Researcher: The target is a bacterial helix-turn-helix transcriptional regulator: MGNGKLKQQFGRRLRVLRVLRDITQEQLAERCGVSVDHLSMLERGINGPSFDLLERLADVLGVRVKEMFDFELLEPREGA

The starting binder is an antibody Fv: VH: QVQLQQSGAELVKPGASVKLSCKASGYDDDDDKSYWVKQRPGQGLEWIGEIDFENDETNFNEKFKSKATLTVDKSSSTAYMQLSSLTSEDSAVYYCTRGPPGKYWGQGTLVTVSA VL: DIQMTQSPASLSVSVGETVTITCRASENIDENIAWYQQKQGKSPQLLVYAGDVLDDGVPSRFSGSGSGTQYSLKINSLQSEDFGSYYCQHRDESSLTFGGGTKLEIK

In silico complex, binder last:
């Protein structure tokens, strides 16, 4: 298995996109048909989304799937 | 570069109305919201309300719902706030903002209500 | 409505010191929090959003942290340009709330 770097980057990007839409984890989870705990695990980088969930997240957030992986544009590296 | 240019200072009498403007330039997202914030001298920031440039929908802090009226002119990228029935409590600097999460701010408009 | 309780209300500190400003939300806000700096006579400027994301151009001596109901802004090794007022802000689809502010003054 990988070292979890992609899940962590995706989770942080997902949190940013959600916050910029002014919605809670509960609201995003409800609109995507997943539990709040599942969404929390995605944002914390513990789990990754299925392709189906990824499409639903993109639709709800109003972005293309590729924008959900645009990590460097929105998140400066600490200690750089 | 994005700039929000607000209208000039106002000196007005109690009971009057004033209309403030906030014009965006260099801003590419014409479908976002404009937010308005009040700051009395030496005091903190207080949200007044917001208006959506796409559909003109408004959302207000209940405290300001009868005080403020928000409008937009999408073609000029300008937001307006009218303050009515002015009292000395309305003397403040008023800021507009655009761009989530509050990225861009105007320079502020000083309104002074004086008998 | 969600209330944001910010502390301390003011601090007198020297250049080079490290400070922490806190905001407590009345309920879980899921990192829907931003931090602003306002220098005297100027408009507020965004520092941090989404709990811990620095806005472009913000020096790395600023950092945000927290989760749930407790959030902090930390300023390492204060510079002379950092004096002024700081505000936390929470926003959701229905409302926007600022904390009461923290004034940083030169000792």
């Amino acid at each position: 298995m990988g070292n979890g770097k992609l899940k962590q980057q995706f989770g942080r990007r997902l949190r940013v996109l959600r916050v910029l839409r002014d919605i809670t984890q509960e609201q995003l989870a409800e609109r995507c048909g997943v539990s709040v705990d599942h969404l929390s695990m995605l944002e914390r980088g513990i789990n990754g989304p299925s392709f189906d969930l990824l499409e639903r997240l993109a639709d709800v957030l109003g972005v293309r799937v590729k924008e959900m992986f645009d990590f460097e544009l929105l998140e400066p590296r600490e200690g750089a | 570069q994005v700039q929000l240019q607000q209208s000039g200072a106002e000196l007005v009498k109690p009971g009057a109305s004033v209309k403030l403007s906030c014009k965006a330039s260099g801003y590419d997202d014409d479908d976002d919201k404009s937010y308005w914030v009040k700051q009395r001298p030496g005091q903190g920031l207080e949200w007044i309300g917001e208006i959506d440039f796409e559909n003109d929908e408004t959302n207000f802090n209940e405290k300001f719902k009868s005080k403020a009226t928000l409008t937009v002119d999408k073609s000029s990228s300008t937001a307006y706030m009218q303050l009515s029935s002015l009292t000395s409590e309305d003397s403040a600097v008023y800021y507009c903002t655009r761009g989530p999460p509050g990225k861009y701010w105007g320079q502020g408009t000083l309104v002074t209500v004086s008998a | 409505d969600i209330q944001m309780t910010q502390s301390p209300a003011s601090l007198s500190v020297s250049v080079g010191e490290t400070v922490t400003i806190t905001c407590r939300a009345s309920e879980n806000i899921d990192e829907n929090i931003a931090w602003y700096q306002q220098k005297q006579g100027k408009s507020p400027q965004l520092l941090v959003y989404a709990g811990d994301v620095l806005d472009d151009g913000v020096p790395s001596r600023f950092s945000g942290s927290g989760s749930g109901t407790q959030y902090s802004l930390k300023i390492n090794s204060l510079q002379s340009e950092d004096f002024g007022s700081y505000y936390c802000q929470h926003r959701d689809e229905s409302s926007l709330t600022f904390g009461g502010g923290t004034k940083l003054e030169i000792k």

Where do they meet?

Modeller: The site runs from a target helix bearing Arg12, Arg15, Arg18 and the hydrophobic Val16, Val19 and Leu20, through a loop at Asp22 and Ile23, to Gln25 and Arg31. Light Asp52 pairs with target Arg12 and Arg15, light Arg91 with target Asp22, and light Glu93 with target Arg31. Light Tyr49, light Ala50 and heavy Pro101 cover the hydrophobic patch. Numbering is sequential along each chain. All structures and binding changes here are computational predictions, not observations.

Researcher: Is heavy Pro100Leu expected to keep, gain or lose binding?

Modeller: It is likely to lose binding, so the starting design remains the incumbent, our best so far. The proline only grazes target Leu20, yet the mutant has no reliable pose. Proline's rigidity may help shape CDR-H3.

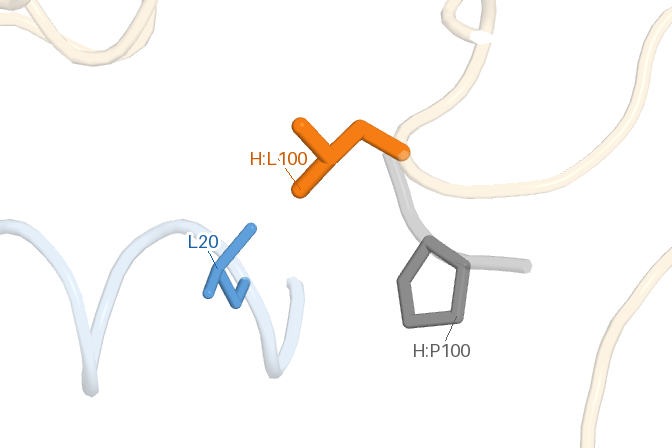
Heavy Pro100Leu beside target Leu20, with the old side chain gray, the new one orange and the target blue. These views use one predicted model apiece and draw its polar contacts as dashes; the text follows the consensus of the predictions, so the two can differ.

Researcher: Classify light Asp92Arg as affinity-enhancing, affinity-reducing or neutral.

Modeller: Affinity-reducing, by prediction. The aspartate lies at the fringe of target Asp22, where a positive charge might seem attractive, but the arginine mutant cannot be placed with confidence.

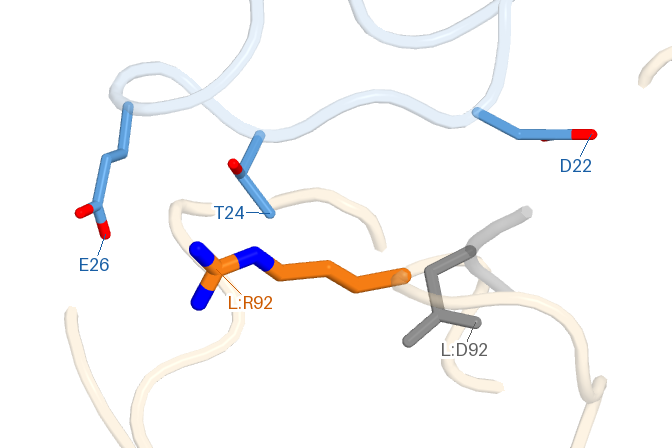
Light Asp92Arg laid onto the incumbent's pose, near target Asp22, Thr24 and Glu26.

Researcher: Should light Asp92Tyr be considered a gain-of-binding mutant?

Modeller: No, it is predicted to lose binding, and its pose is also uncertain. Two very different replacements fare worse, so the aspartate may support CDR-L3 itself; its marginal contact with target Asp22 explains little.

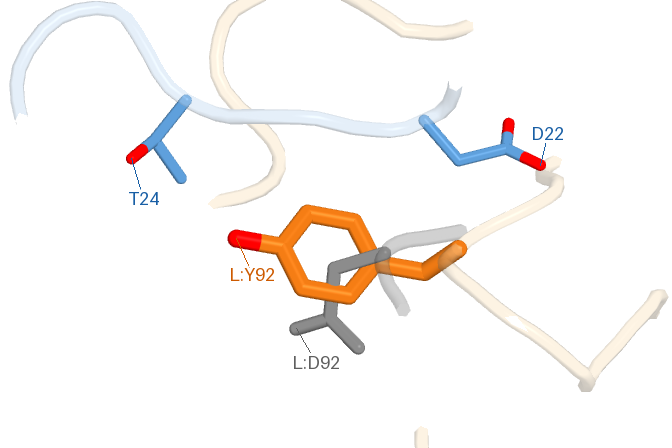
Light Asp92Tyr near target Asp22 and Thr24.

Researcher: Would light Asp52Lys compromise the binder's hold?

Modeller: Yes, severely, in the prediction. The aspartate forms salt bridges with target Arg12 and Arg15. Lysine presumably turns that attraction into repulsion, and no dependable pose emerges.

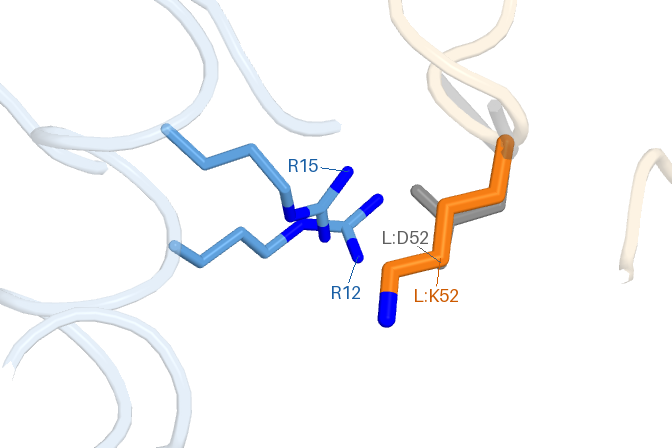
Light Asp52Lys laid onto the incumbent's pose, facing target Arg12 and Arg15.

Researcher: Should light Glu31Pro keep, gain or lose binding?

Modeller: It is likely to gain binding, and becomes the incumbent. Both residues rest against target Arg15, but proline removes a negative charge near target Glu43, which probably relieves repulsion.

The pose also shifts. Around target Asp22, heavy Lys33 gains a salt bridge, heavy Pro100 gains packing, light Arg91 loses packing, and the like-charged heavy Glu50 draws close. Light Asp30 loses its backbone hydrogen bond to target Arg18, and light Asn32 its bond to the backbone of target Ile23.

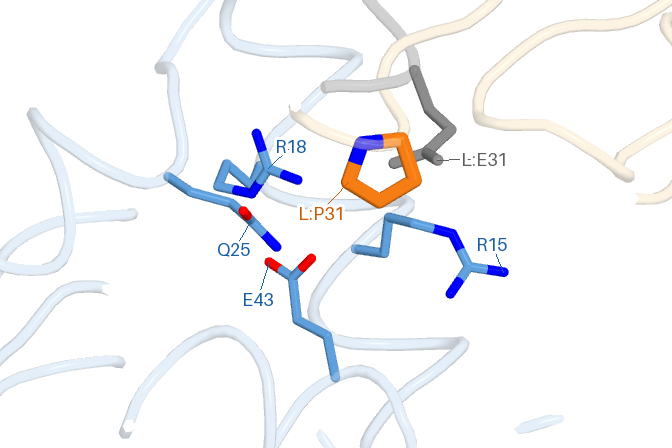
Light Glu31Pro among target Arg15, Arg18, Gln25 and Glu43.

Researcher: How would you classify heavy Asp31His with light Asp30Glu and light Ala50Gln?

Modeller: Strongly affinity-reducing in the model, with no trustworthy pose. Heavy Asp31 has no stable contact, but light Asp30 engages target Arg18 and Gln25, and light Ala50 sits against target Val19 while its backbone bonds to target Arg15. Longer side chains may crowd these spots, though no single mutation can be blamed.

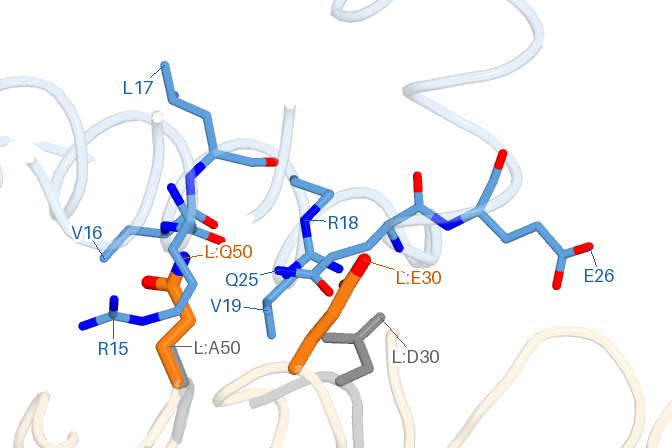
Light Ala50Gln and Asp30Glu laid onto the incumbent's pose, near target Arg15, Arg18, Val19 and Gln25.

Researcher: Do heavy Tyr35His, Pro100Phe and Tyr104Lys make a gain-of-binding mutant?

Modeller: No, a large loss is predicted, and the placement is uncertain. Neither tyrosine contacts the target steadily, whereas heavy Pro100 now lies against target Leu20 and Asp22. Losing that proline may again matter, but the tyrosines could also support the antibody's structure.

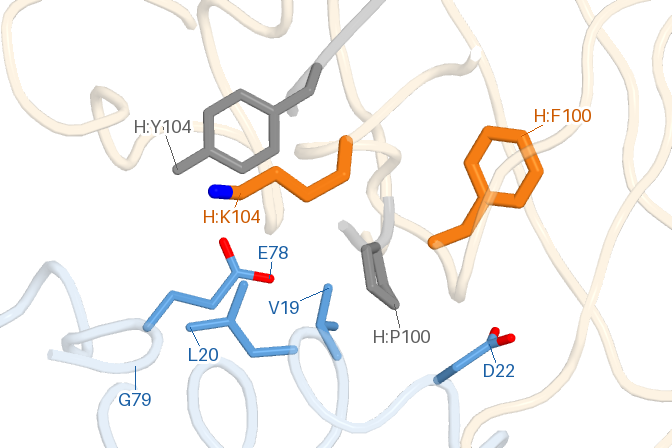
Heavy Pro100Phe and Tyr104Lys with target Val19, Leu20, Asp22 and Glu78.

Researcher: Would heavy Asp52Asn with light Asp30Asn and light Leu96Lys compromise the hold?

Modeller: Unlikely; the hold is predicted to tighten, and this mutant becomes the incumbent. Light Lys96 forms a salt bridge with target Asp22, where leucine has no lasting contact. Light Asn30 trades a salt bridge to target Arg18 for a backbone hydrogen bond, and stays against target Gln25 without bonding to its backbone. Heavy position 52 makes no steady contact either way.

As the pose shifts, light Asn32 leaves target Val19 and bonds to target Arg18 and Ile23, heavy Pro101 meets target Leu20, and heavy Lys33 and Pro100 release target Asp22. The new salt bridge plausibly helps, but this mutant cannot apportion the credit.

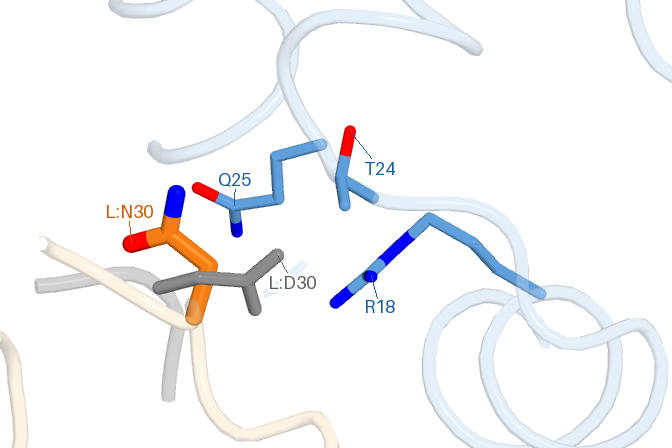
Light Asp30Asn beside target Arg18, Thr24 and Gln25.

Researcher: Is the reversal, light Asn30Asp alone, expected to keep, gain or lose binding?

Modeller: It is expected to lose a great deal. In a shifted pose, aspartate regains the salt bridge with target Arg18 and the bond to target Gln25's backbone, and touches target Thr24, but the backbone bond to Arg18 goes. These contacts do not readily explain such a loss. Still, the comparison isolates asparagine as the preferred residue in this background.

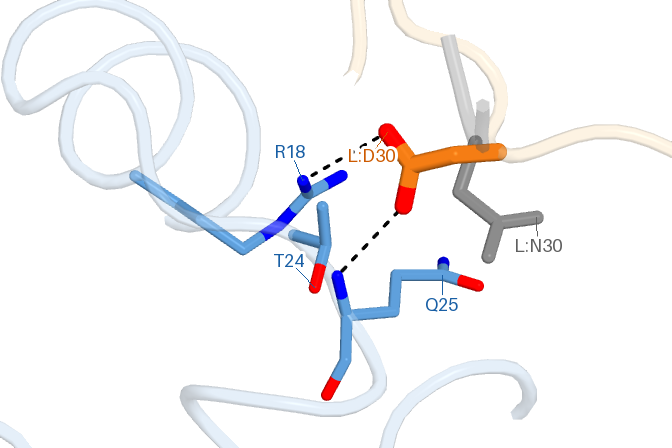
Light Asn30Asp beside target Arg18, Thr24 and Gln25.

Researcher: Classify light Arg91Leu for affinity.

Modeller: Sharply affinity-reducing, as computed, with no convincing pose. Arginine both lies against target Asp22 and pairs with its charge. Leucine offers a carboxylate no such partner, and light Lys96 apparently cannot compensate.

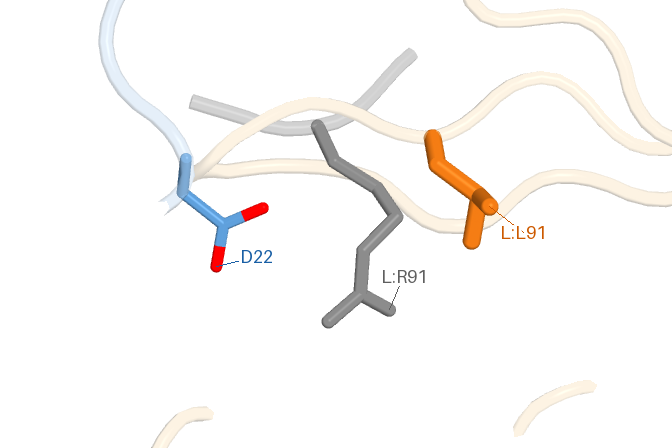
Light Arg91Leu facing target Asp22.

Researcher: Should light Pro31Phe count as a gain-of-binding mutation?

Modeller: Yes, a large gain is predicted, making this the incumbent. Like proline, phenylalanine contacts target Arg15, but its aromatic face may offer broader packing and a cation–pi attraction. Elsewhere, light Glu93 gains packing against target Ile23, while light Ala50 loses its backbone bond to target Arg15.

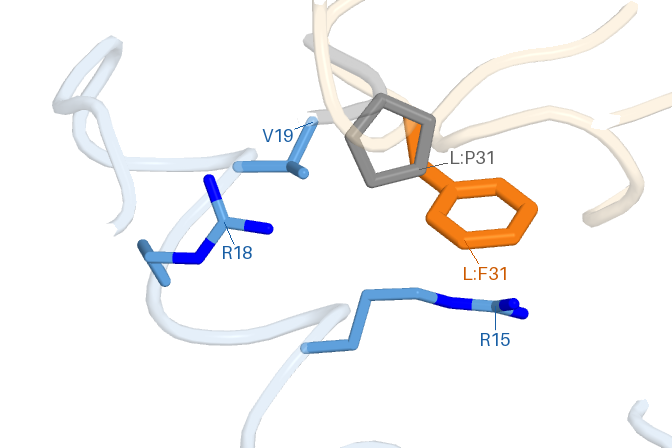
Light Pro31Phe with target Arg15, Arg18 and Val19.

Researcher: Would light Ala50Leu, Leu54Thr and Arg91Asn compromise the hold?

Modeller: Yes, badly, according to the model, which settles on no clear pose. Light Arg91's salt bridge to target Asp22 is removed, and a bulkier residue replaces the alanine against target Val19. Light Leu54 has no regular contact. The earlier loss at light position 91 makes it a suspect, though not the only one.

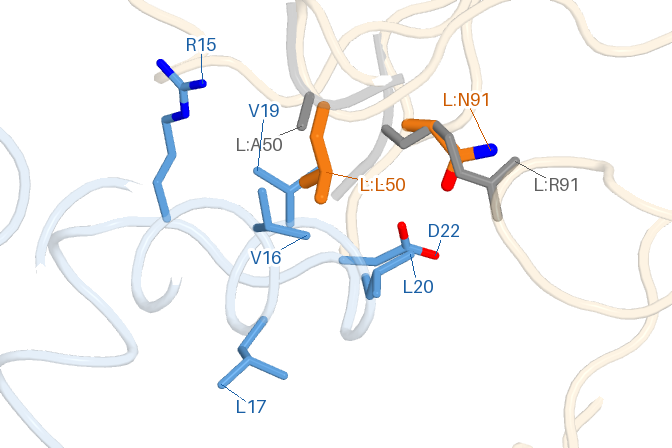
Light Ala50Leu and Arg91Asn laid onto the incumbent's pose, near target Val16, Val19, Leu20 and Asp22.

Researcher: Should light Asn30Asp, Phe31Leu and Glu93Lys together keep, gain or lose binding?

Modeller: They are predicted to lose binding heavily. Light Glu93 pairs with target Arg31, bonds to target Gln27 and the Asp22 backbone, and touches target Ile23; lysine merely brushes target Thr24 and Gln27. Light Leu31 still meets target Arg15, while light Asp30 keeps target Gln25 and swaps a bond to target Arg18 for one to Ser40. Light Ala50 regains its backbone bond, and light Arg91 loses packing. The charge reversal is a plausible cause, but light Asn30Asp is costly alone in the earlier background.

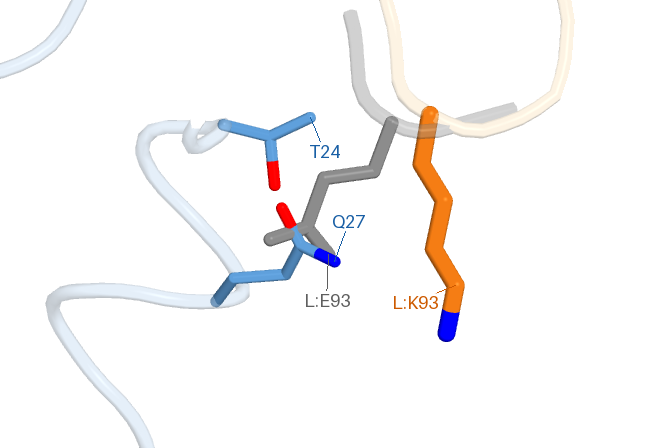
Light Glu93Lys near target Thr24 and Gln27, with the incumbent laid onto the mutant's pose.

Researcher: Is light Asn32Gln affinity-enhancing, affinity-reducing or neutral?

Modeller: About neutral in the prediction, so the incumbent stays. The longer amide preserves the hydrogen bonds to target Arg18 and the Ile23 backbone. Added packing against target Thr24 brings no evident benefit.

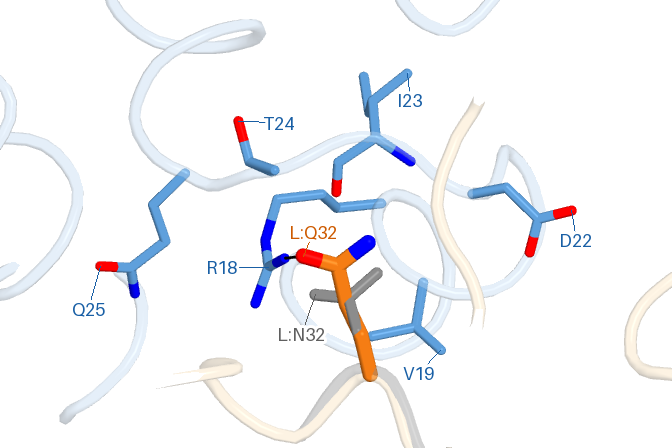
Light Asn32Gln among target Arg18, Ile23 and Thr24.

Researcher: Is light Phe31Ser with light Val53Ile and Asp56Ile a gain-of-binding mutant?

Modeller: No, its modelled binding is far weaker. Light Ile53 turns a glancing contact with target Val16 into packing, light Ile56 gives up a faint touch on target Pro76, and light Ala50 recovers its backbone bond. Serine still meets target Arg15, but losing the ring may outweigh the gains; the effects are not separated.

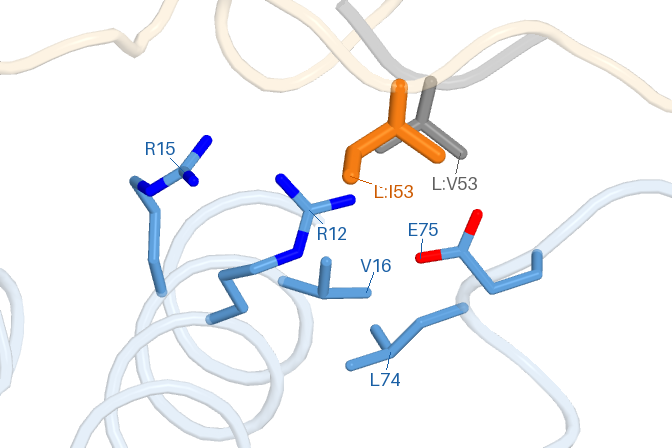
Light Val53Ile near target Arg12, Arg15 and Val16.

Researcher: Would light Asn30Trp, Phe31Lys and Leu54Lys compromise the hold?

Modeller: Yes, a much weaker hold is expected, with no reliable placement. Tryptophan replaces a small amide fitted against target Arg18 and Gln25, and light Lys31 would bring positive charge beside target Arg15. Crowding and repulsion are both possible, while light Leu54 has no steady contact to lose.

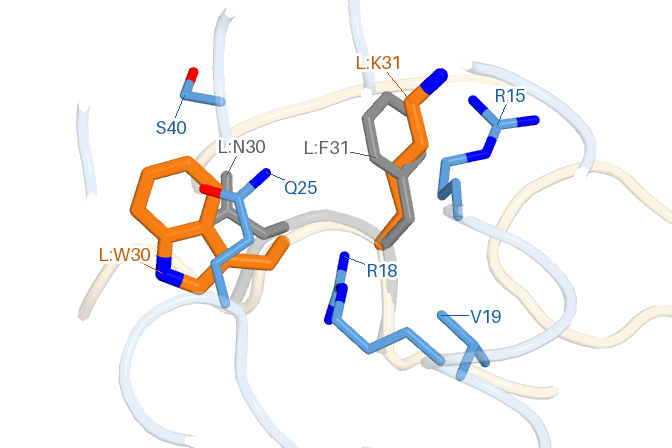
Light Asn30Trp and Phe31Lys laid onto the incumbent's pose, near target Arg15, Arg18 and Gln25.

Researcher: Is heavy Asp30Thr expected to keep, gain or lose binding?

Modeller: It is likely to keep it, and the incumbent stands. Neither residue engages the target consistently, which fits the indifference. Light Glu93 loses its packing against target Ile23 at no apparent cost.

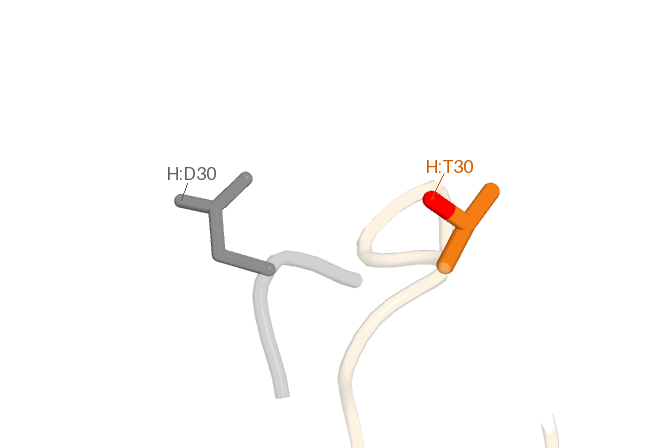
Heavy Asp30Thr, with the incumbent laid onto the mutant's pose and no target residue near enough to draw.

Researcher: How would you classify light Asn32Lys?

Modeller: Strongly affinity-reducing, by prediction, and the pose is unresolved. Asparagine and glutamine can both donate and accept hydrogen bonds, suiting target Arg18 and the Ile23 backbone. Lysine's charged tip only donates, and probably repels the arginine.

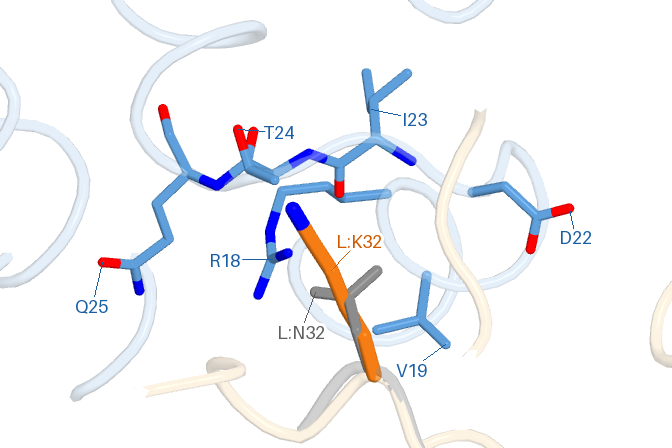
Light Asn32Lys laid onto the incumbent's pose, among target Arg18, Asp22 and Ile23.

Researcher: Which design is best overall?

Modeller: The one carrying heavy Asp52Asn and light Asp30Asn, Glu31Phe and Leu96Lys. It is predicted to bind far better than the start, with a confidently modelled interface: VH: QVQLQQSGAELVKPGASVKLSCKASGYDDDDDKSYWVKQRPGQGLEWIGEINFENDETNFNEKFKSKATLTVDKSSSTAYMQLSSLTSEDSAVYYCTRGPPGKYWGQGTLVTVSA VL: DIQMTQSPASLSVSVGETVTITCRASENINFNIAWYQQKQGKSPQLLVYAGDVLDDGVPSRFSGSGSGTQYSLKINSLQSEDFGSYYCQHRDESSKTFGGGTKLEIK

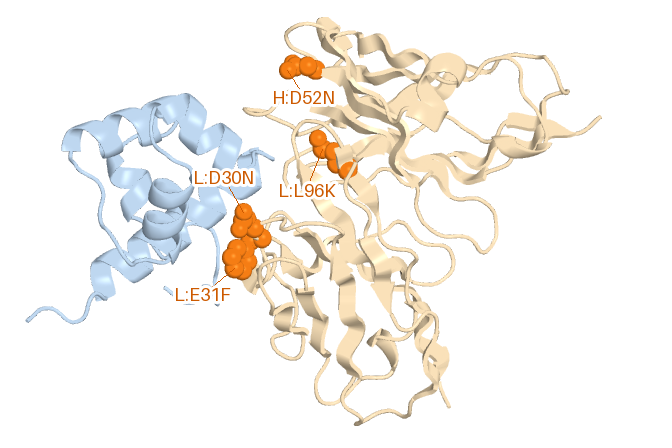
The final complex, with the target pale blue, the binder pale orange and side chains that differ from the start as orange spheres.

Researcher: What does this target want from a binder?

Modeller: The predictions favor an interface carried mainly by the light chain, with charges matched locally. Acidic light Asp52 faces target Arg12 and Arg15, acidic light Glu93 faces target Arg31, and basic light Arg91 and Lys96 flank target Asp22.

In CDR-L1 they favor neutral residues despite the nearby arginines: asparagine at light 30, phenylalanine at light 31 against target Arg15, and either amide at light 32. Light Ala50, light Tyr49 and heavy Pro101 cover target Val19 and Leu20. Keeping light 50 small and light 93 acidic looks prudent, although that rests on combined mutations.

They disfavor lysine at light 32 or 52, losing light Arg91, and the tested replacements of heavy Pro100 and light Asp92. They also disfavor restoring aspartate at light 30, where an extra salt bridge comes with much weaker predicted binding.